The target is GGQ98_001328, a UPF0102 family protein from Alphaproteobacteria. Its site spans part of a helix, neighboring strands and several loops, mixing hydrophobic side chains with charged ones. The binder is an antibody Fv.

Target sequence: MKRQAAERHGRRAERIAALWLKLKGYRILGQRIRTPAGEIDIVARRGRLLAFVEVKARNSDLDASAALEPARLRRVTRAANLVLGRYIAGCDGARIDALVISKGRLPRHFEGVVDGDWA

Starting antibody: VH: QVQLQQSGPRLVRPSQTLSLTCAISGDSVTSRYATWSWIRQSPSRGLEWLGRTFYFGSWHNDYAVSVKSRITVNPDTSRNQFTLQLNSVTPEDTALYYCARGSVGPNRPASINFEYWGQGTLVTVSS VL: QSALTQPASVSGSPGQSITISCTGTSSEFGYGNWVNWYQQHPDKAPKVLLYEVSKRPSGVSSRFSGSKSGNTASLTISGLQAEDQADYHCSSVSNDRGRVFGGGTKLTVL

This is the structural model for those sequences.
Amino acid sequence: MKRQAAERHGRRAERIAALWLKLKGYRILGQRIRTPAGEIDIVARRGRLLAFVEVKARNSDLDASAALEPARLRRVTRAANLVLGRYIAGCDGARIDALVISKGRLPRHFEGVVDGDWA
Amino acid sequence: QVQLQQSGPRLVRPSQTLSLTCAISGDSVTSRYATWSWIRQSPSRGLEWLGRTFYFGSWHNDYAVSVKSRITVNPDTSRNQFTLQLNSVTPEDTALYYCARGSVGPNRPASINFEYWGQGTLVTVSS
Amino acid sequence: QSALTQPASVSGSPGQSITISCTGTSSEFGYGNWVNWYQQHPDKAPKVLLYEVSKRPSGVSSRFSGSKSGNTASLTISGLQAEDQADYHCSSVSNDRGRVFGGGTKLTVL
């Protein structure tokens, strides 16, 4: 019961995030991409910029800061680095984003939450 | 230190193929995040990026729309160099041609592009 | 026809400040902060003077500064010196054409 509800909640948040990105001009290249370092929620592109997007579903704005947790961002970064070559053709740069979905509010998109090279 | 050394003919007849070579020292043509571009310069057009090749898991090529139908940029890993081939040239292709190293990857183009340039090759297209 | 518009020439006397403009469309400045400036002396390849609008590579004097407002980027050279006499090129990353350049500006130091 709890596992099914959490899974359905996460899938809905990812669908909302993908739609929001499309409205902002992104083309979705993949969703739920598995890597040896973990799963990437959304891979998207706008023009020549590639974005690896971590999606978080929250009930309040206070949870927005949790989308930027260093440990979670390091995992997403390692995963992105492993598949970067698959998606980088035709792009000039890549970044890690967080996209927070809250009930009753517009999605909040935090662009470029990881600096530097992704070692 | 990275250095780029160009070679190739300076005179090409219309309708022929312009071919230039850029030899790389101090870096590898397969270096992660490195890109290998050709850029040309003429009085009428200024600087114009033409295309690039780079290795990131596999070989990738990107070409400017203006020349996409005529251009090929190829790496040569055994000689650590890359080449420009521009087919069906006209006098409008007369320019000073540069090879250049740039970068792609995390937070690029937030990084410096193009930080290394070849010495330039003036190519005249005339009959 | 360059994608970005720069004045063809500017001039100044030693010690003065000069500014070179670079104007394009919002599509030509598609990424906003991906503006570079290049300095090119006669018979030399261009070299990066500024990147990301205003950042200086190691070895570039603080006399060179950059800014951007809307679809106009600016290079300012303070304390003008004779060795600043060169061509200056701006560039940006267009949404649909990759990296594009301005037509270049010849700076003359009087």

The structures and effects on binding described here are a prediction model's presumably sensible estimates, and none has been measured. Numbering runs sequentially along each chain, without an antibody scheme. Antibody residues are marked heavy-chain or light-chain, and unmarked residues belong to the target. Each round mutates the parent, meaning the best design so far.

At the start, heavy-chain CDR2 lies against target L84 and I88, heavy-chain CDR3 pairs with the backbone of A94, and light-chain CDR1 covers R48 and L49.

## Round 1: heavy-chain S103T

Heavy-chain S103T, in CDR3, is predicted to be beneficial and enters the parent. Serine and threonine both only graze target D92, so the contacts do not explain the gain. The branched threonine may help set the shape of the loop.

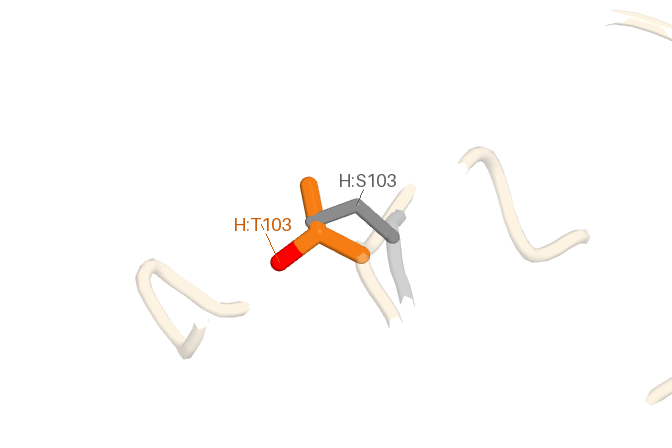
Heavy-chain S103T, with the old side chain gray and the new one orange; target residues, blue in close-ups, are too distant to appear here. These views use one predicted model apiece and draw its polar contacts as dashes; the text goes by what most predictions agree on, which may be fewer bonds.

## Round 2: heavy-chain V104I

With heavy-chain V104I, computed binding goes down, and valine stays. This CDR3 valine rests against both I88 and D92, whereas isoleucine keeps only I88. Light-chain Y31 also loses contact with G47. The space here may be too tight for an extra carbon.

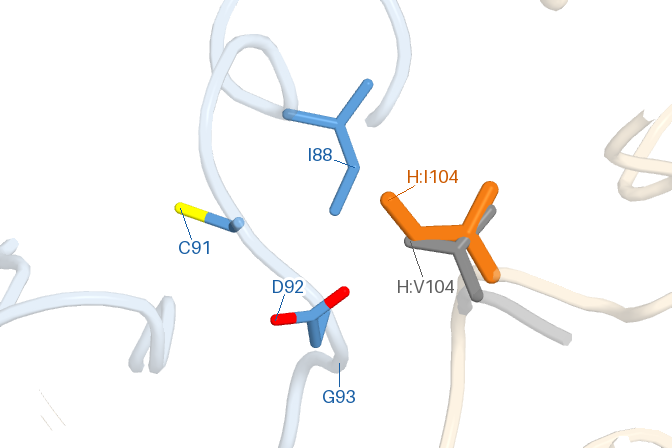
Heavy-chain V104I beside target I88, C91, D92 and G93.

## Round 3: light-chain G30Q

Light-chain G30Q is predicted to be neutral and is not kept. The CDR1 glycine hardly reaches R46, while glutamine hydrogen-bonds to it. However, light-chain Y31 comes away from R46, and heavy-chain N107 loses its hydrogen bonds to the V114 and G116 backbone. The gain and losses plausibly cancel.

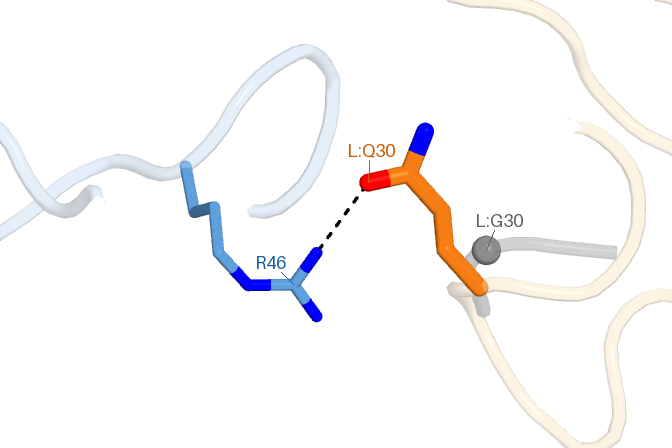
Light-chain G30Q near target R46, with the old binder overlaid on the new pose.

## Round 4: heavy-chain P106V

Heavy-chain P106V is predicted to stabilize the complex and is carried forward. The CDR3 proline lies against L84, D117 and W118. Valine trades D117 for A119 and adds a hydrogen bond from its backbone to W118. Heavy-chain G105 gains a backbone bond with D92 and heavy-chain Y33 reaches A119, although heavy-chain N107 loses its bond to V114. Removing proline frees a backbone NH and relaxes the chain, which may let the loop fit better.

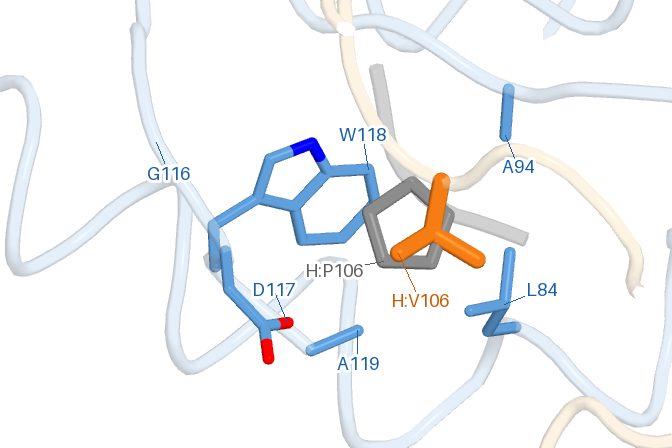
Heavy-chain P106V among target L84, A94, D117, W118 and A119.

## Round 5: light-chain G98P

Light-chain G98P ranks far lower, so the parent stands. The CDR3 glycine makes only glancing contact with R48, and with proline the antibody cannot be placed reliably on the target. The loop may need a backbone conformation that proline cannot adopt.

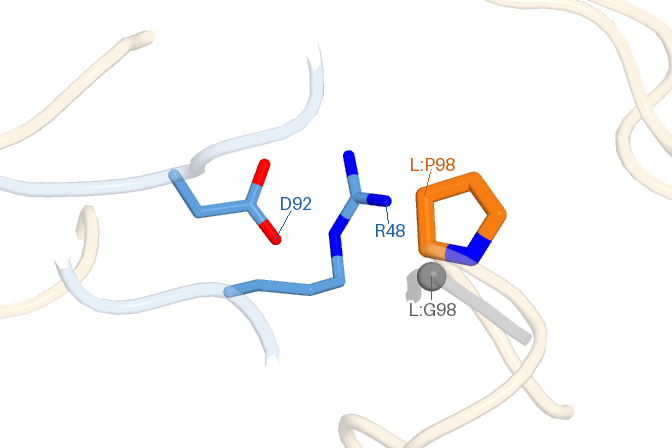
Light-chain G98P with target R48 and D92.

## Round 6: heavy-chain V106I

Heavy-chain V106I leaves computed binding about unchanged, and valine remains. Isoleucine keeps L84 and W118 and adds F52, A80, N81, A94 and I96, but gives up A119 and the backbone bond to W118. Touching more residues need not improve a design. Since both side chains serve, the advantage over proline may lie in a freer backbone more than in any one contact.

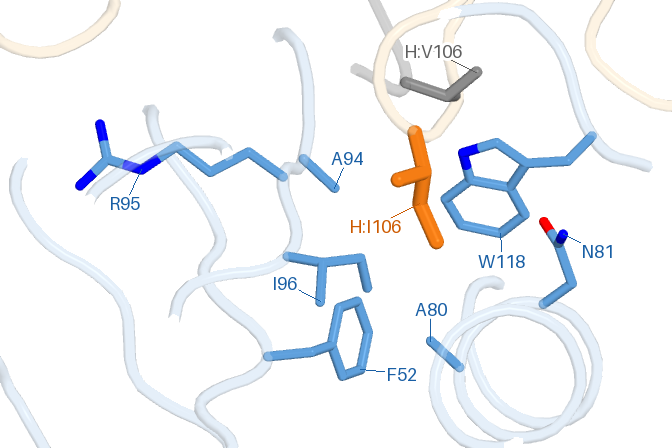
Heavy-chain V106I among target F52, A80, N81, A94, I96 and W118.

## Round 7: heavy-chain R108Y

Heavy-chain R108Y is expected to hurt and is dropped. This CDR3 arginine pairs with D117 in the starting design but has no stable partner in the parent. Tyrosine settles against W118, and the antibody shifts. Heavy-chain V106 gains N81 and I96, while the A119 contacts and the backbone bond between heavy-chain G105 and D92 disappear. The rearrangement seems to cost more than the aromatic contact returns.

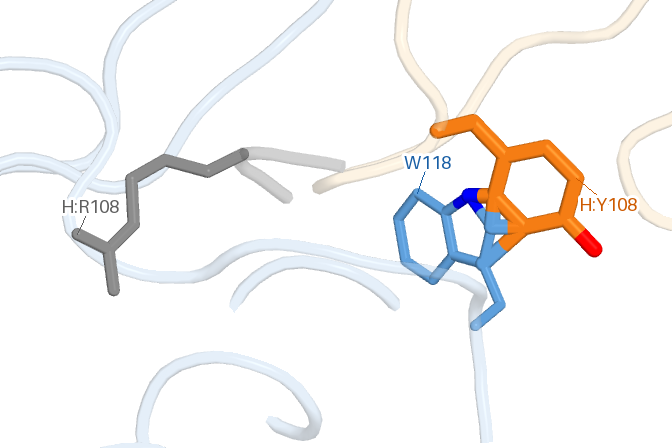
Heavy-chain R108Y near target W118, with the old binder overlaid on the new pose.

## Round 8: heavy-chain F54R

Heavy-chain F54R is predicted to destabilize the complex, so phenylalanine stays. Both residues contact I88 from CDR2, but arginine shifts the pose. Despite new contacts, including a salt bridge from light-chain K55 to D115, the A119 contacts and the bond between heavy-chain G105 and D92 are again lost. The hydrophobic I88 probably suits a nonpolar ring better than a charged side chain.

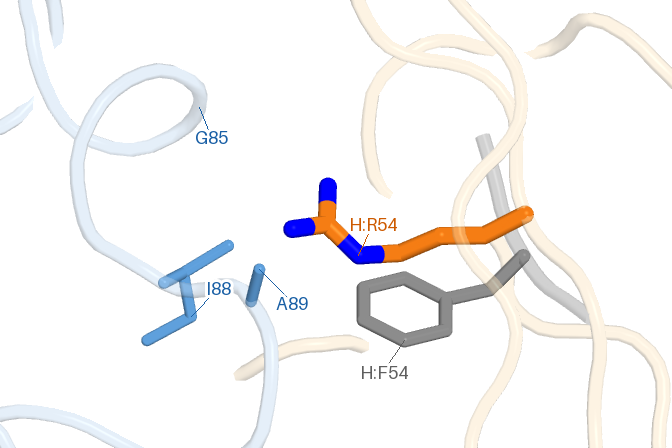
Heavy-chain F54R beside target G85, I88 and A89.

## Round 9: heavy-chain G105Y and light-chain W34Y/N95L

Combining heavy-chain G105Y with light-chain W34Y/N95L sends computed binding sharply down, and none is kept. In the parent, heavy-chain G105 pairs with the backbone of D92 and A94, light-chain W34 covers R48, L49, D92 and G93, and light-chain N95 meets G47. The variant has no trustworthy pose. Crowding at the glycine is one plausible cause, but the three effects cannot be separated.

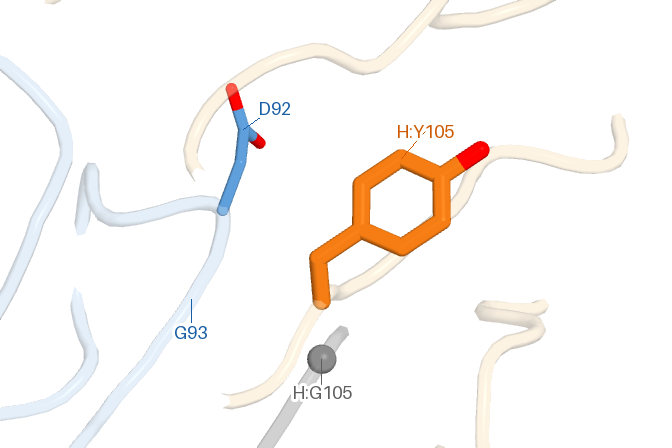
Heavy-chain G105Y with target D92 and G93.

## Round 10: light-chain Y31E

Light-chain Y31E is predicted to be deleterious and is set aside. The CDR1 tyrosine lies across R46 and G47. Glutamate forms a salt bridge with R46 but leaves G47. Polar contacts appear elsewhere, while light-chain W34 loses G93 and light-chain V93 loses D92. A charge pair, which must compete with water, apparently does not replace the ring's packing.

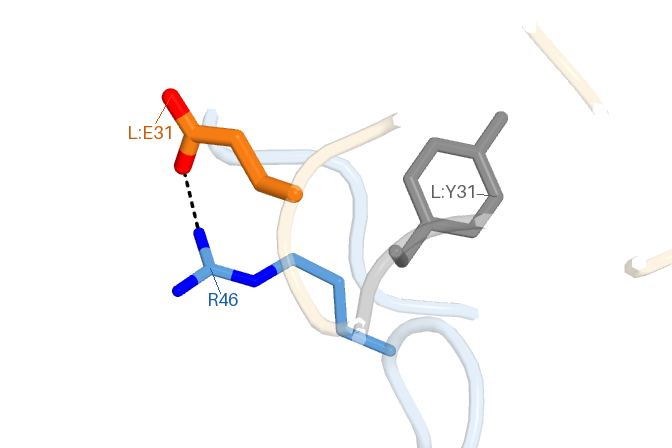
Light-chain Y31E near target R46, with the old binder overlaid on the new pose.

## Round 11: light-chain S94R

Light-chain S94R is expected to hurt greatly, and the parent is unchanged. The CDR3 serine merely brushes R48, and the arginine variant yields no dependable pose to inspect. Added bulk or repulsion from R48 could be responsible.

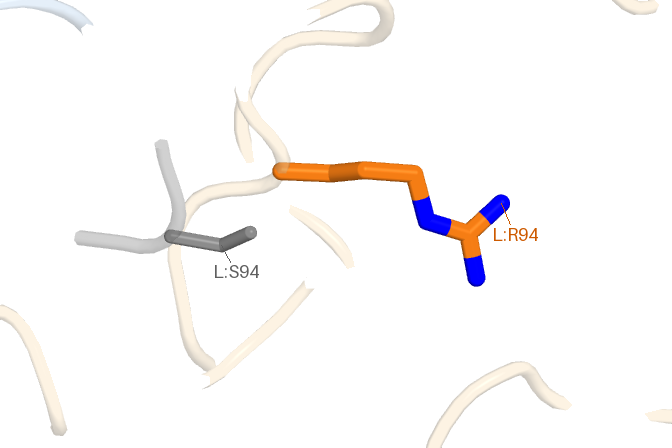
Light-chain S94R, with no target residue near enough to draw.

## Round 12: heavy-chain R52H

Heavy-chain R52H ranks far below the parent and is discarded. Although close to the like-charged R48, this CDR2 arginine forms a salt bridge with D92 and a hydrogen bond to the C91 backbone. Histidine holds no lasting contact. The pose moves, separating heavy-chain G105 from D92 and heavy-chain V106 from W118 and A119. Arginine's reach and charge likely anchor the wider interface.

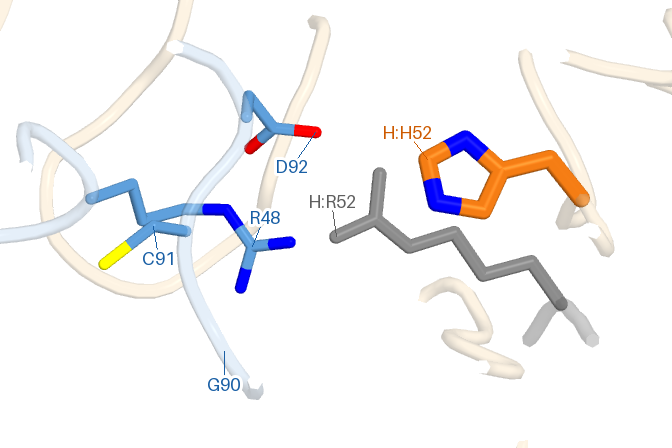
Heavy-chain R52H with target R48, G90, C91 and D92.

## Round 13: heavy-chain F56I/S58K and light-chain V93S

With heavy-chain F56I/S58K and light-chain V93S together, computed binding goes up, and all three join the parent. In CDR2, heavy-chain I56 keeps phenylalanine's contacts with L84 and G85 and adds I88. Heavy-chain K58 skims G85, where serine has no steady contact. In CDR3, light-chain S93 gives up valine's contact with R48 but stays against D92 and hydrogen-bonds to it.

Heavy-chain Y33 also gains a hydrogen bond to N81 and packing against L84, while heavy-chain V106 loses A119. A closer fit on the helix and a polar partner for D92 may both contribute, but no single mutation can be credited.

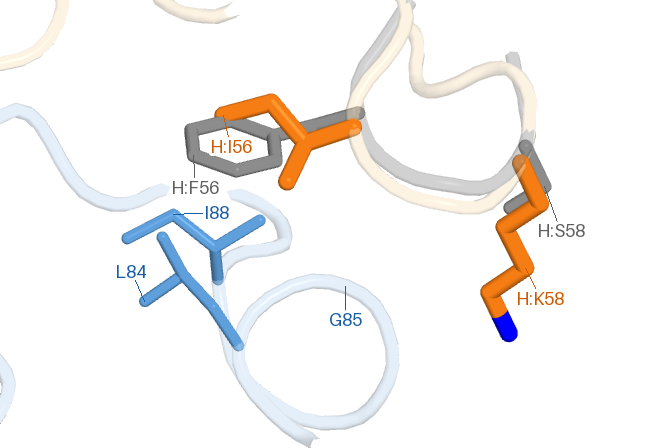
Heavy-chain F56I/S58K beside target L84, G85 and I88.

## Round 14: heavy-chain I56Y

Heavy-chain I56Y ranks lower, leaving isoleucine in place. Tyrosine retains L84 and G85 and hydrogen-bonds to the side chain and backbone of N81, but loses I88. Heavy-chain R32 and heavy-chain Y33 lose their own bonds to N81, and the latter also leaves L84. The larger residue appears to win its contacts at its neighbors' expense.

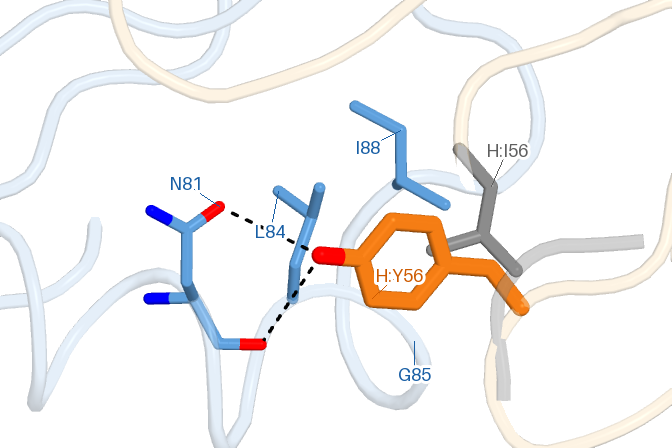
Heavy-chain I56Y with target N81, L84, G85 and I88.

## Round 15: light-chain Y31F

Light-chain Y31F ranks about level with the parent, which keeps tyrosine. Phenylalanine preserves the packing against R46 and G47, though it loses L49 and light-chain S93 packs less against D92. Taken with the glutamate result, this suggests that the ring matters more than its hydroxyl.

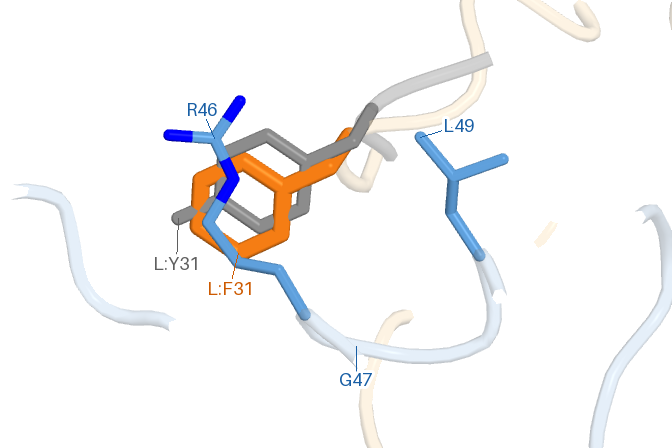
Light-chain Y31F beside target R46, G47 and L49.

## The resulting design and what the target wants

The best design comes from round 13 and ranks far higher than the start, with a confidently predicted interface. It carries heavy-chain F56I/S58K/S103T/P106V and light-chain V93S.

Final antibody: VH: QVQLQQSGPRLVRPSQTLSLTCAISGDSVTSRYATWSWIRQSPSRGLEWLGRTFYIGKWHNDYAVSVKSRITVNPDTSRNQFTLQLNSVTPEDTALYYCARGTVGVNRPASINFEYWGQGTLVTVSS VL: QSALTQPASVSGSPGQSITISCTGTSSEFGYGNWVNWYQQHPDKAPKVLLYEVSKRPSGVSSRFSGSKSGNTASLTISGLQAEDQADYHCSSSSNDRGRVFGGGTKLTVL

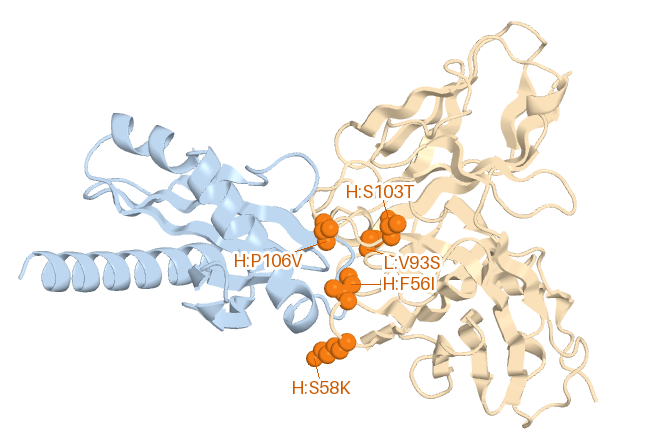
The whole final complex, with the target pale blue, the binder pale orange and side chains that differ from the start as orange spheres.

The predictions favor an interface built around target D92. It takes a salt bridge from heavy-chain R52, backbone pairing from heavy-chain G105, packing from light-chain W34 and a hydrogen bond from light-chain S93. Of these, only the arginine is tested alone.

Around L84 and I88, they favor nonpolar side chains of fitting size: phenylalanine at heavy-chain 54, isoleucine over tyrosine at heavy-chain 56, and valine over isoleucine at heavy-chain 104. Heavy-chain CDR3 also does better with threonine at 103 and with valine or isoleucine at 106. Against R46 and G47, either tyrosine or phenylalanine serves at light-chain 31.

The predictions disfavor charges in place of the rings at heavy-chain 54 and light-chain 31, tyrosine at heavy-chain 108, and especially arginine at light-chain 94 or proline at light-chain 98. A new hydrogen bond or salt bridge is not by itself expected to help, and has to be weighed against the contacts it displaces.